# Shaping a nanobody against an Alcanivorax DUF4440 protein

Our starting design was a nanobody that sat with its CDR3 loop along a helix of the target, a DUF4440 domain-containing protein from Alcanivorax, while CDR1 and CDR2 met a neighbouring strand and loop. All structures and binding outcomes here were predicted, with no measurements behind them.

The target: MGQVLTGRRISAYLLLIMLQGLLAACDNTPPEQAIKDALAEIETAIEDGDTGTVMDRLSDNVAIERRGRTLQRKDIHRTLVGIFFRYPNRNLTFTRIQIDLDPVTQKQARVQFTALAWGGKNVLPDDADSYQVDSHWIQDGGWKIESLIN

The starting binder: QVQLVESGGGLVQAGGSLTLSCVASGRIDIVETMGWFRQAPGKEREFVAAIALDGGSTNYADSVKGRFTISRDDAKNTVYLQMNSLKPEETAVYYCAASLIFTRDYDPVLFIYWGQGTQVTVSS

Co-folded model of the target and the binder:
Amino acid sequence: MGQVLTGRRISAYLLLIMLQGLLAACDNTPPEQAIKDALAEIETAIEDGDTGTVMDRLSDNVAIERRGRTLQRKDIHRTLVGIFFRYPNRNLTFTRIQIDLDPVTQKQARVQFTALAWGGKNVLPDDADSYQVDSHWIQDGGWKIESLIN
Amino acid sequence: QVQLVESGGGLVQAGGSLTLSCVASGRIDIVETMGWFRQAPGKEREFVAAIALDGGSTNYADSVKGRFTISRDDAKNTVYLQMNSLKPEETAVYYCAASLIFTRDYDPVLFIYWGQGTQVTVSS
């Protein structure tokens, strides 16, 4: 929204500067709540088909491991794009969230949760698939997933 | 990250047989499913056969069941397609493909690595 179309664009720049200052000065969200907020953001991004927001919650060095196999960040992204294209009606919820915060640094956490997934927004979740997730998170410009073990 | 190279295509008479090979290299330990697809001129790419690399379960398009067999040789990182009783309508470019997920939905969009293809021509 930085286009030079009207005088109102100059006022928008000033507002963005003030908002950035407020965000930096006031972010004291407890780590456990910040992780829950990040999980909710991932839920919404998956349902909306927003692969960019999902990838932004993965660390640069993310390692997703399943049965001794690891996926690199680019492989995760390409797979998500394919899945979202193939299955446009996505429903997901995270439940039974358990957060074990590193008490020394408070910048690392083990996060365990159940992911329930089902198809179609017009369908009840009586056929939901259930996945147990065990993940390691780091705080690095926001809370991000560094590894997953399914 | 995964490279796939097909071979074994060629010209064969109707009723004949061919074996296609697909050699995988690179980070092949991340692959969950390997498959064969084919594309005839003017047609969409269609599923032929797939094999899950964990457990070895196989699946086939209805049109090839009983005539085609997919198999693998883990020592050579190679997947094979044995094609018997070939029909002229099976003339196509055959592609090897790999998916990083276990799936029984063989839509090509779920396969993120592809070979260059090998031509199979079945003369009547």
């Amino acid at each position: 929204m930085g286009q030079v179309l009207t005088g109102r664009r100059i006022s928008a720049y000033l507002l963005l500067i003030m908002l950035q200052g407020l965000l930096a000065a006031c972010d004291n969200t407890p780590p456990e709540q910040a992780i829950k907020d990040a999980l909710a953001e991932i839920e919404t991004a998956i349902e909306d088909g927003d692969t960019g927001t999902v990838m932004d919650r993965l660390s640069d060095n993310v390692a997703i491991e399943r049965r001794g196999r690891t996926l690199q960040r680019k492989d995760i992204h390409r797979t998500l794009v394919g899945i979202f294209f193939r299955y446009p009606n996505r429903n997901l919820t995270f439940t039974r969230i358990q957060i074990d915060l590193d008490p020394v640094t408070q910048k690392q956490a083990r996060v365990q949760f159940t992911a329930l997934a089902w198809g179609g927004k017009n369908v009840l979740p009586d056929d939901a698939d259930s996945y147990q997730v065990d993940s390691h998170w780091i705080q690095d410009g926001g809370w991000k997933i560094e590894s997953l073990i399914n | 990250q995964v490279q796939l190279v097909e071979s074994g295509g060629g010209l064969v008479q109707a009723g004949g047989s061919l074996t296609l090979s697909c050699v995988a290299s690179g980070r092949i330990d991340i692959v969950e499913t390997m498959g064969w697809f084919r594309q005839a001129p003017g047609k969409e790419r269609e599923f032929v056969a797939a094999i899950a690399l964990d457990g070895g379960s196989t699946n086939y398009a209805d049109s090839v069941k009983g005539r085609f067999t997919i198999s693998r040789d883990d020592a050579k990182n190679t997947v094979y397609l044995q094609m018997n009783s070939l029909k002229p309508e099976e003339t196509a470019v055959y592609y090897c493909a790999a998916s990083l997920i276990f799936t029984r939905d063989y839509d090509p969009v779920l396969f993120i690595y592809w070979g260059q293809g090998t031509q199979v021509t079945v003369s009547s």

Numbering runs sequentially along each chain, without an antibody scheme. The binder set hydrophobic side chains against the target's Leu71, Ile83 and Phe85, and acidic ones against its Arg67 and Arg86.

## Step 1: Binder positions 105, 112 and 113

First came asparagine in place of Asp105, leucine in place of Ile112 and phenylalanine in place of Tyr113. On the target, the aspartate had engaged Arg86 and Tyr87, the isoleucine Arg78, and the tyrosine Asp75.

The predicted binding outlook was strongly negative. No reliable pose emerged, so there were no new contacts to inspect. Losing a charge and a hydroxyl may have removed important polar links.

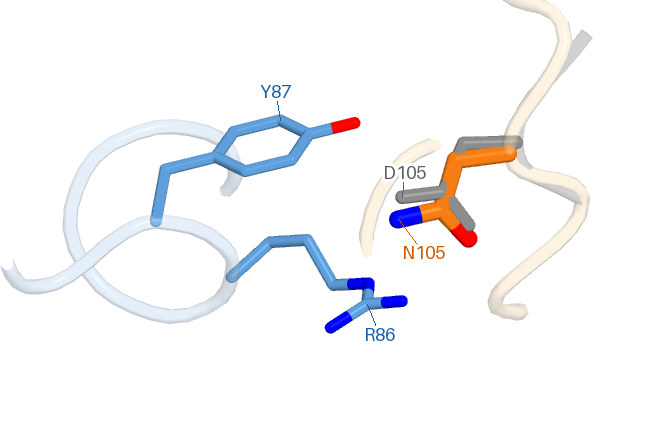
Asparagine in place of Asp105, overlaid on the earlier pose by target Arg86 and Tyr87, with the old side chain gray, the new orange and target residues blue. Here and below, any dashes link polar atoms that lie close in one sampled model; the text follows the consensus of the predictions, so the two can differ.

## Step 2: Binder positions 30, 101 and 112

Next came glutamate in place of Ile30, asparagine in place of Ile101 and valine in place of Ile112. These isoleucines had rested on target Leu71, Ile83 and Arg78, respectively.

This variant's modelled hold was far weaker than the starting design's, and its placement was uncertain. Polar groups facing hydrophobic partners were plausible culprits.

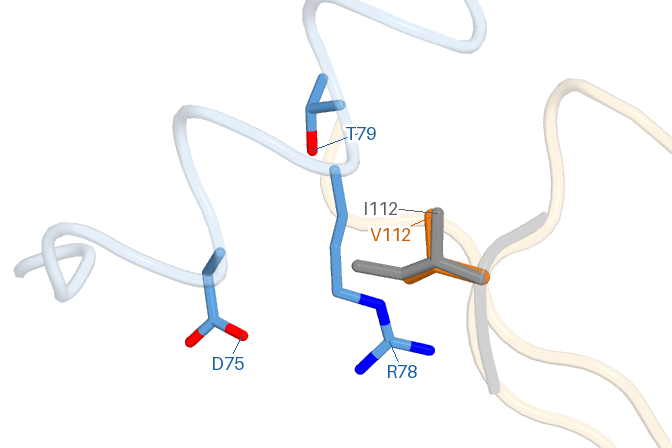
Valine in place of Ile112, overlaid on the earlier pose by target Asp75, Arg78 and Thr79.

## Step 3: Binder position 113

Here we had one substitution, glycine in place of Tyr113, which had hydrogen-bonded to target Asp75.

The complex was expected to form far less readily, and no convincing arrangement appeared. Removing the whole side chain probably cost both that bond and the ring's support for the loop.

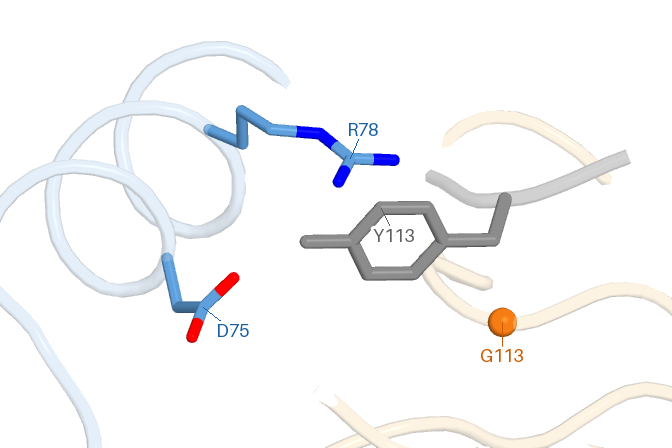
Glycine in place of Tyr113, with target Asp75 and Arg78.

## Step 4: Binder positions 110 and 113

This step put serine in place of Leu110 and leucine in place of Tyr113. The original leucine had nestled against target Ile83, Arg86 and Tyr87, while the tyrosine reached target Asp75.

The pair was predicted to be highly detrimental to binding, leaving the contacts unresolved. Serine presumably offered too little hydrophobic surface, and leucine had no hydroxyl to offer.

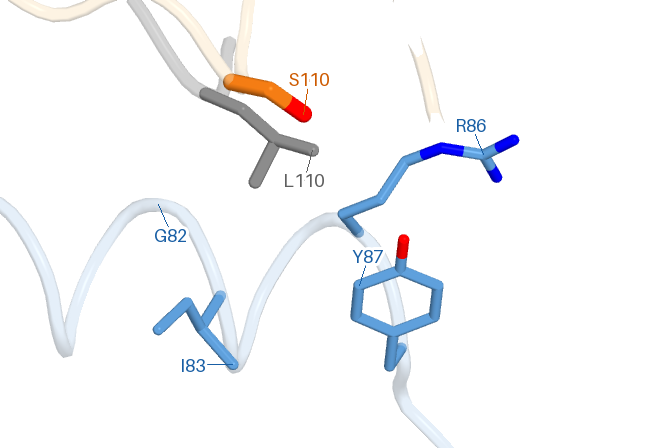
Serine in place of Leu110, overlaid on the earlier pose by target Gly82, Ile83, Arg86 and Tyr87.

## Step 5: Binder positions 27 and 109

Then came asparagine in place of Arg27 and glutamine in place of Val109. On the target, the arginine had bonded to Thr70's backbone and leaned on Gln72, and the valine had touched Phe85 and Arg86.

The computed outlook was roughly neutral, and the start remained the running best. Asparagine only grazed target Thr70, glutamine kept target Phe85, and binder Gln1 lost its hydrogen bond to target Gln72. The surrendered contacts apparently mattered little.

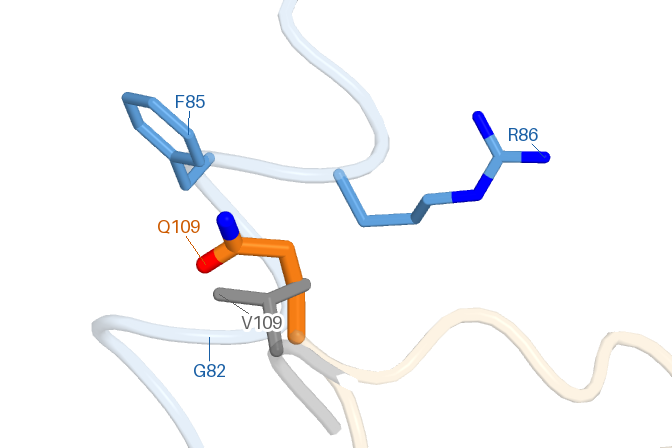
Glutamine in place of Val109, with target Gly82, Phe85 and Arg86.

## Step 6: Binder positions 109 and 110

Now we had isoleucine in place of Val109 and phenylalanine in place of Leu110. Together, the old residues had covered target Ile83, Phe85, Arg86 and Tyr87.

The predicted hold was much weaker, with no trustworthy pose. Both replacements were hydrophobic but larger, so crowding against the helix was one possible explanation.

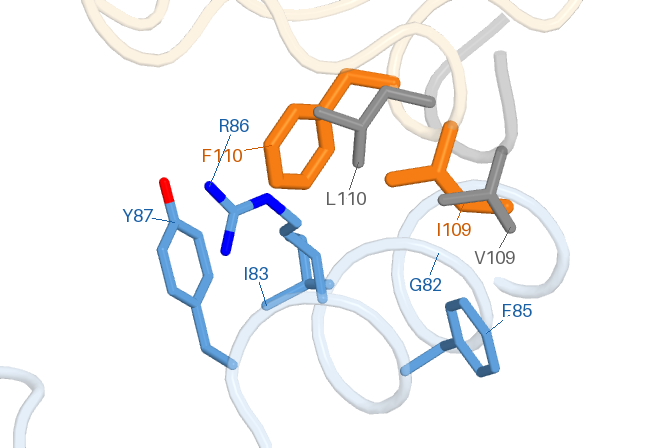
Isoleucine in place of Val109 and phenylalanine in place of Leu110, with target Ile83, Phe85, Arg86 and Tyr87.

## Step 7: Binder positions 32, 105 and 107

This variant carried aspartate in place of Glu32, serine in place of Asp105 and glutamine in place of Asp107. The glutamate had formed a salt bridge with target Arg67, and both original aspartates with target Arg86.

The complex was predicted to form much less readily, and its geometry was unclear. Neutralising the partners of target Arg86 may have been costly, though the shorter acid at binder position 32 could also have contributed.

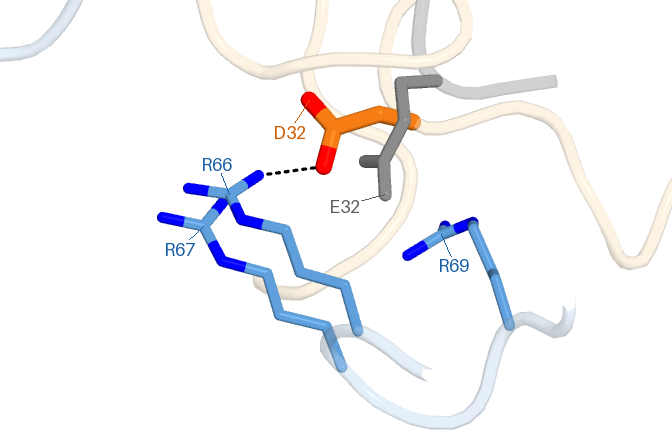
Aspartate in place of Glu32, with target Arg66, Arg67 and Arg69.

## Step 8: Binder positions 105 and 113

Next was serine in place of Asp105, with threonine in place of Tyr113. The aspartate had engaged target Arg86 and Tyr87, and the tyrosine target Asp75.

These substitutions were computed to harm binding severely, and no dependable pose remained. Serine lacked the charge for a salt bridge, and threonine's hydroxyl probably lacked tyrosine's reach.

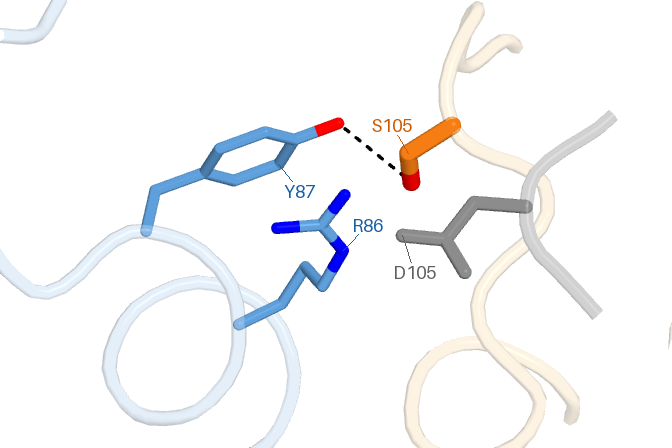
Serine in place of Asp105, with target Arg86 and Tyr87.

## Step 9: Binder positions 30, 109 and 110

This step brought arginine in place of Ile30, leucine in place of Val109 and isoleucine in place of Leu110. The first position had touched target Leu71, and the others the patch around target Arg86.

The modelled outlook was sharply negative, and the binder's position was unsettled. Arginine may have been unwelcome beside an arginine-rich stretch of the target, or the reshaped CDR3 side chains may have fitted poorly.

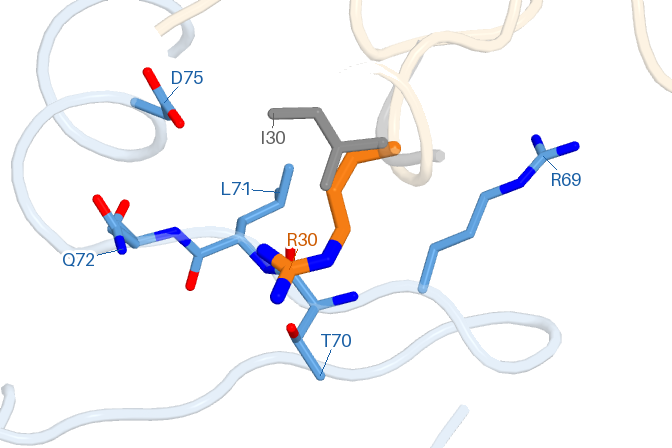
Arginine in place of Ile30, overlaid on the earlier pose by target Arg69, Thr70, Leu71, Gln72 and Asp75.

## Step 10: Binder position 101

Then we had leucine in place of Ile101, which had rested against target Ile83.

The binder's predicted hold was stronger, and this variant became the running best. Leucine kept target Ile83 and also reached Thr79, although binder Gln1 lost its bond to target Gln72. Moving the side chain's branch outward probably let it cover more of the helix.

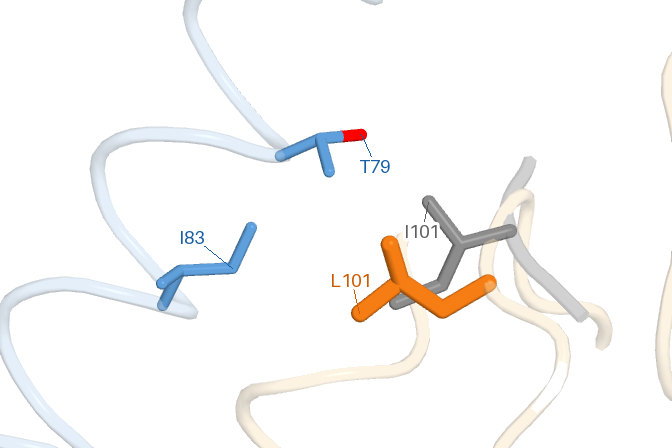
Leucine in place of Ile101, with target Thr79 and Ile83.

## Step 11: Binder position 110

Onto that design went methionine in place of Leu110, which now lay against target Ile83 and Arg86.

The complex was expected to form far less readily, and the substitution was dropped. No credible pose was found. Since methionine is also hydrophobic and similar in size, leucine's branched shape seemed to matter.

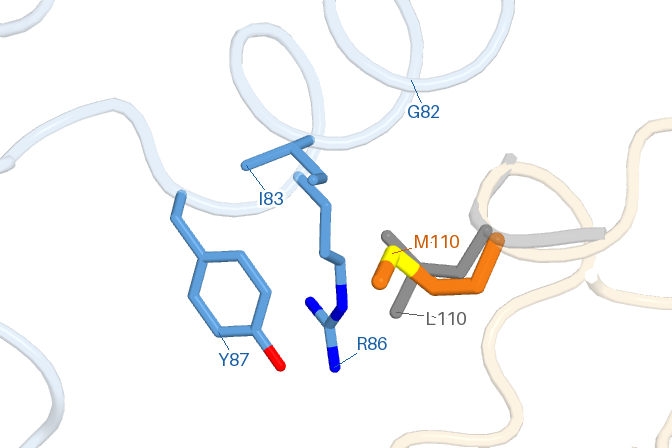
Methionine in place of Leu110, with target Gly82, Ile83, Arg86 and Tyr87.

## Step 12: Binder positions 31 and 55

Next came glycine in place of Val31 and aspartate in place of Gly55. The valine had only brushed target Arg67, and the original glycine had no consistent partner.

The predicted outlook was positive, and both substitutions joined the running best. Neither position gained a contact. Elsewhere, binder Gln1 hydrogen-bonded to target Lys74, and binder Leu53's backbone to target Arg67. That arginine, however, lost its salbridge to binder Glu32 and came near the like-charged binder Arg72. These mixed changes did not readily explain the gain.

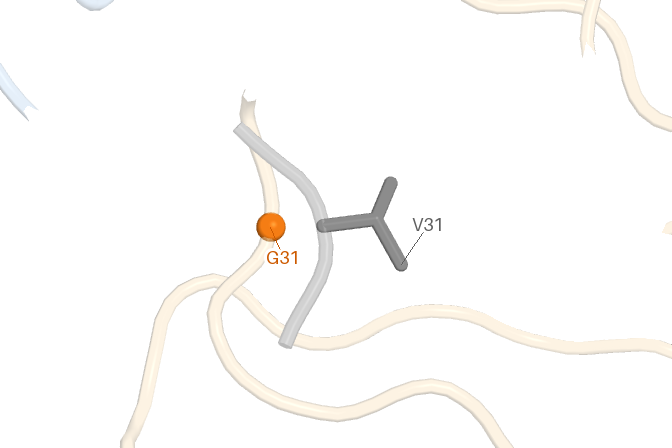
Glycine in place of Val31, with no target residue near enough to draw.

## Step 13: Binder positions 32, 109 and 113

Here alanine went in place of each of Glu32, Val109 and Tyr113. On the target, the glutamate had by now paired with Arg66, the valine touched Phe85 and Arg86, and the tyrosine held Asp75.

The modelled hold was far weaker than that of the running best, with no clear pose. Given step 3, losing the tyrosine might alone have been enough.

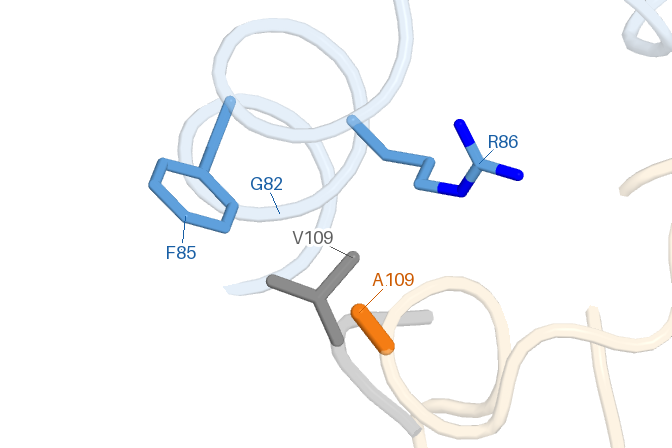
Alanine in place of Val109, with target Gly82, Phe85 and Arg86.

## Step 14: Binder positions 105 and 110

This step put glutamate in place of Asp105 and tryptophan in place of Leu110. The aspartate had bonded to target Arg86 and Tyr87, and the leucine had touched target Ile83 and Arg86.

The complex was predicted to form much less readily, and its contacts could not be assigned. The charge survived, so tryptophan's bulk or glutamate's extra length probably spoiled the fit.

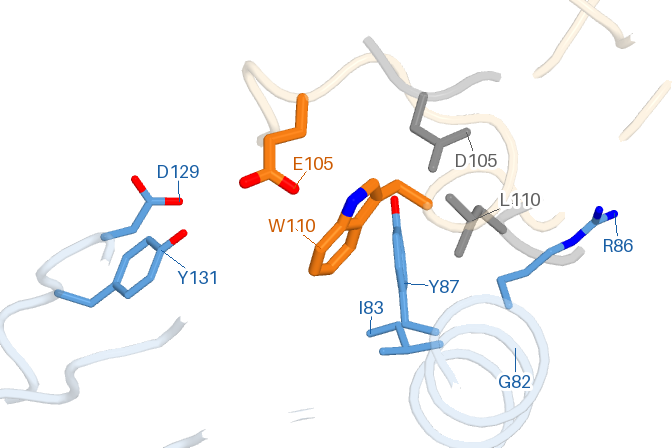
Glutamate in place of Asp105 and tryptophan in place of Leu110, with target Ile83, Arg86, Tyr87, Asp129 and Tyr131.

## Step 15: Binder positions 100 and 113

Then came lysine in place of Leu100 and serine in place of Tyr113. The leucine had lain against target Leu71 and Asp75, its backbone bonding to target Arg66, and the tyrosine had also held Asp75.

The pair was predicted to be very damaging to binding and gave no reliable pose. Tyrosine's loss was again a suspect, as was a charge beside target Leu71.

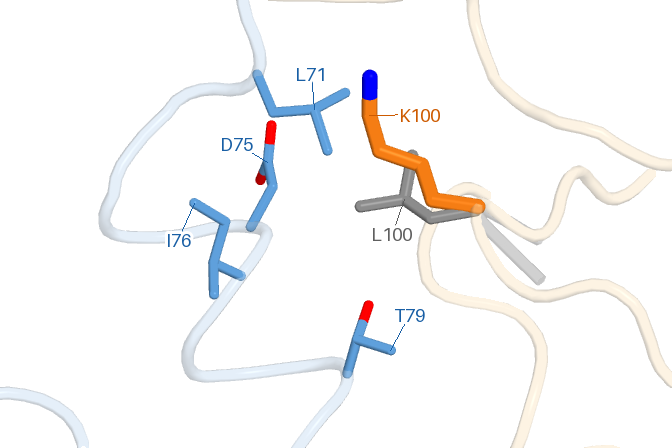
Lysine in place of Leu100, overlaid on the earlier pose by target Leu71, Asp75, Ile76 and Thr79.

## Step 16: Binder positions 31, 53 and 112

Now we had isoleucine in place of Gly31, tryptophan in place of Leu53 and valine in place of Ile112. On the target, the glycine had skimmed Arg67, the leucine had touched it and bonded through its backbone, and the old isoleucine had met Asp75 and Arg78.

The computed outlook was positive, and all three entered the running best. Isoleucine's backbone hydrogen-bonded to target Arg69, tryptophan just grazed that residue, and valine kept target Arg78. Binder Glu32 gained salt bridges to target Arg67 and Arg69. Binder Arg72 no longer sat close to target Arg67, while binder Gln1 lost its bond to target Lys74. Better charge pairing plausibly helped, but no single substitution could take the credit.

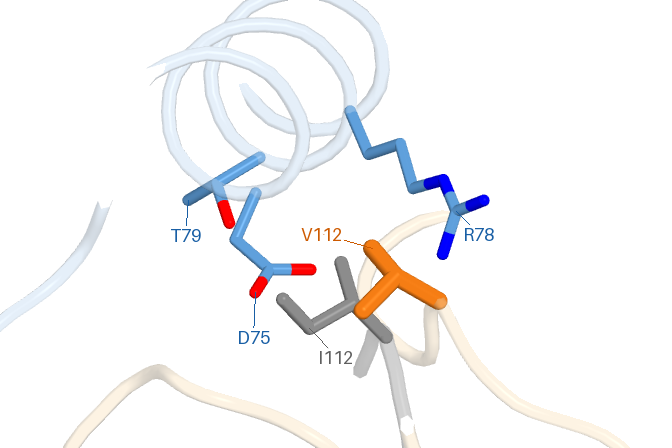
Valine in place of Ile112, with target Asp75, Arg78 and Thr79.

## Step 17: Binder position 29

This step put serine in place of Asp29, which had made only glancing contact with target Arg69.

The predicted hold was essentially unchanged, so the running best kept its aspartate. Serine's backbone hydrogen-bonded to target Arg69, while binder Tyr113 lost its packing against target Asp75. Perhaps the two effects cancelled.

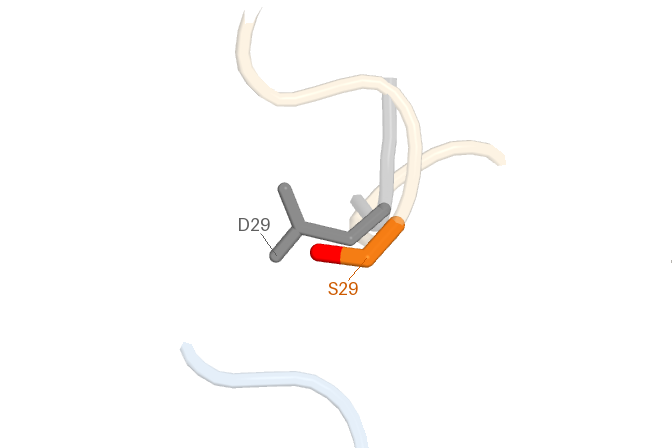
Serine in place of Asp29, with no target residue near enough to draw.

## The resulting design and its lessons

The best design overall came from step 16 and was predicted to bind far better than the start. Its new residues were Ile31, Trp53, Asp55, Leu101 and Val112.

Its sequence: QVQLVESGGGLVQAGGSLTLSCVASGRIDIIETMGWFRQAPGKEREFVAAIAWDDGSTNYADSVKGRFTISRDDAKNTVYLQMNSLKPEETAVYYCAASLLFTRDYDPVLFVYWGQGTQVTVSS

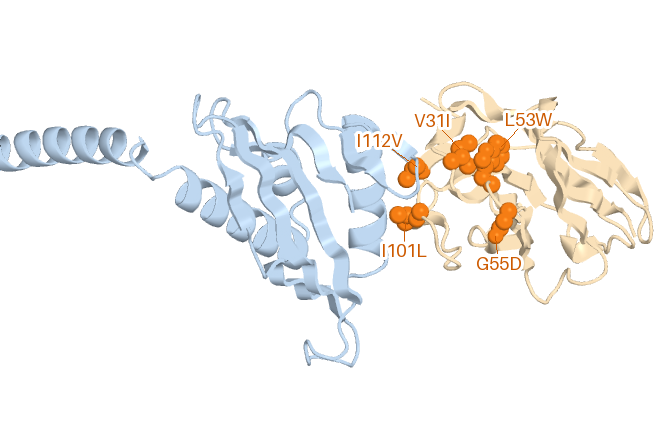
The final complex, with the target pale blue, the binder pale orange and side chains that differ from the start as orange spheres.

So what did this target want? Along its helix, the predictions favoured precisely shaped hydrophobic side chains: binder Leu101 against target Thr79 and Ile83, and binder Leu110 against target Ile83, Arg86 and Tyr87. They also favoured keeping binder Tyr113 on target Asp75. Single substitutions supported each of these choices.

With less certainty, because the evidence came from combined changes, they favoured hydrophobic binder Ile30 and Leu100 on target Leu71, and acids facing the arginines. Binder Asp105 and Asp107 met target Arg86, while binder Glu32 and the untested Asp54 met target Arg67 and Arg69.

Binder positions 27, 29, 31, 53, 55, 109 and 112 each accepted some change. What the predictions argued against was replacing the binder's Leu110 or Tyr113, even with close relatives, putting polar or charged groups at its positions 30, 100 and 101, or stripping away the acids around target Arg86.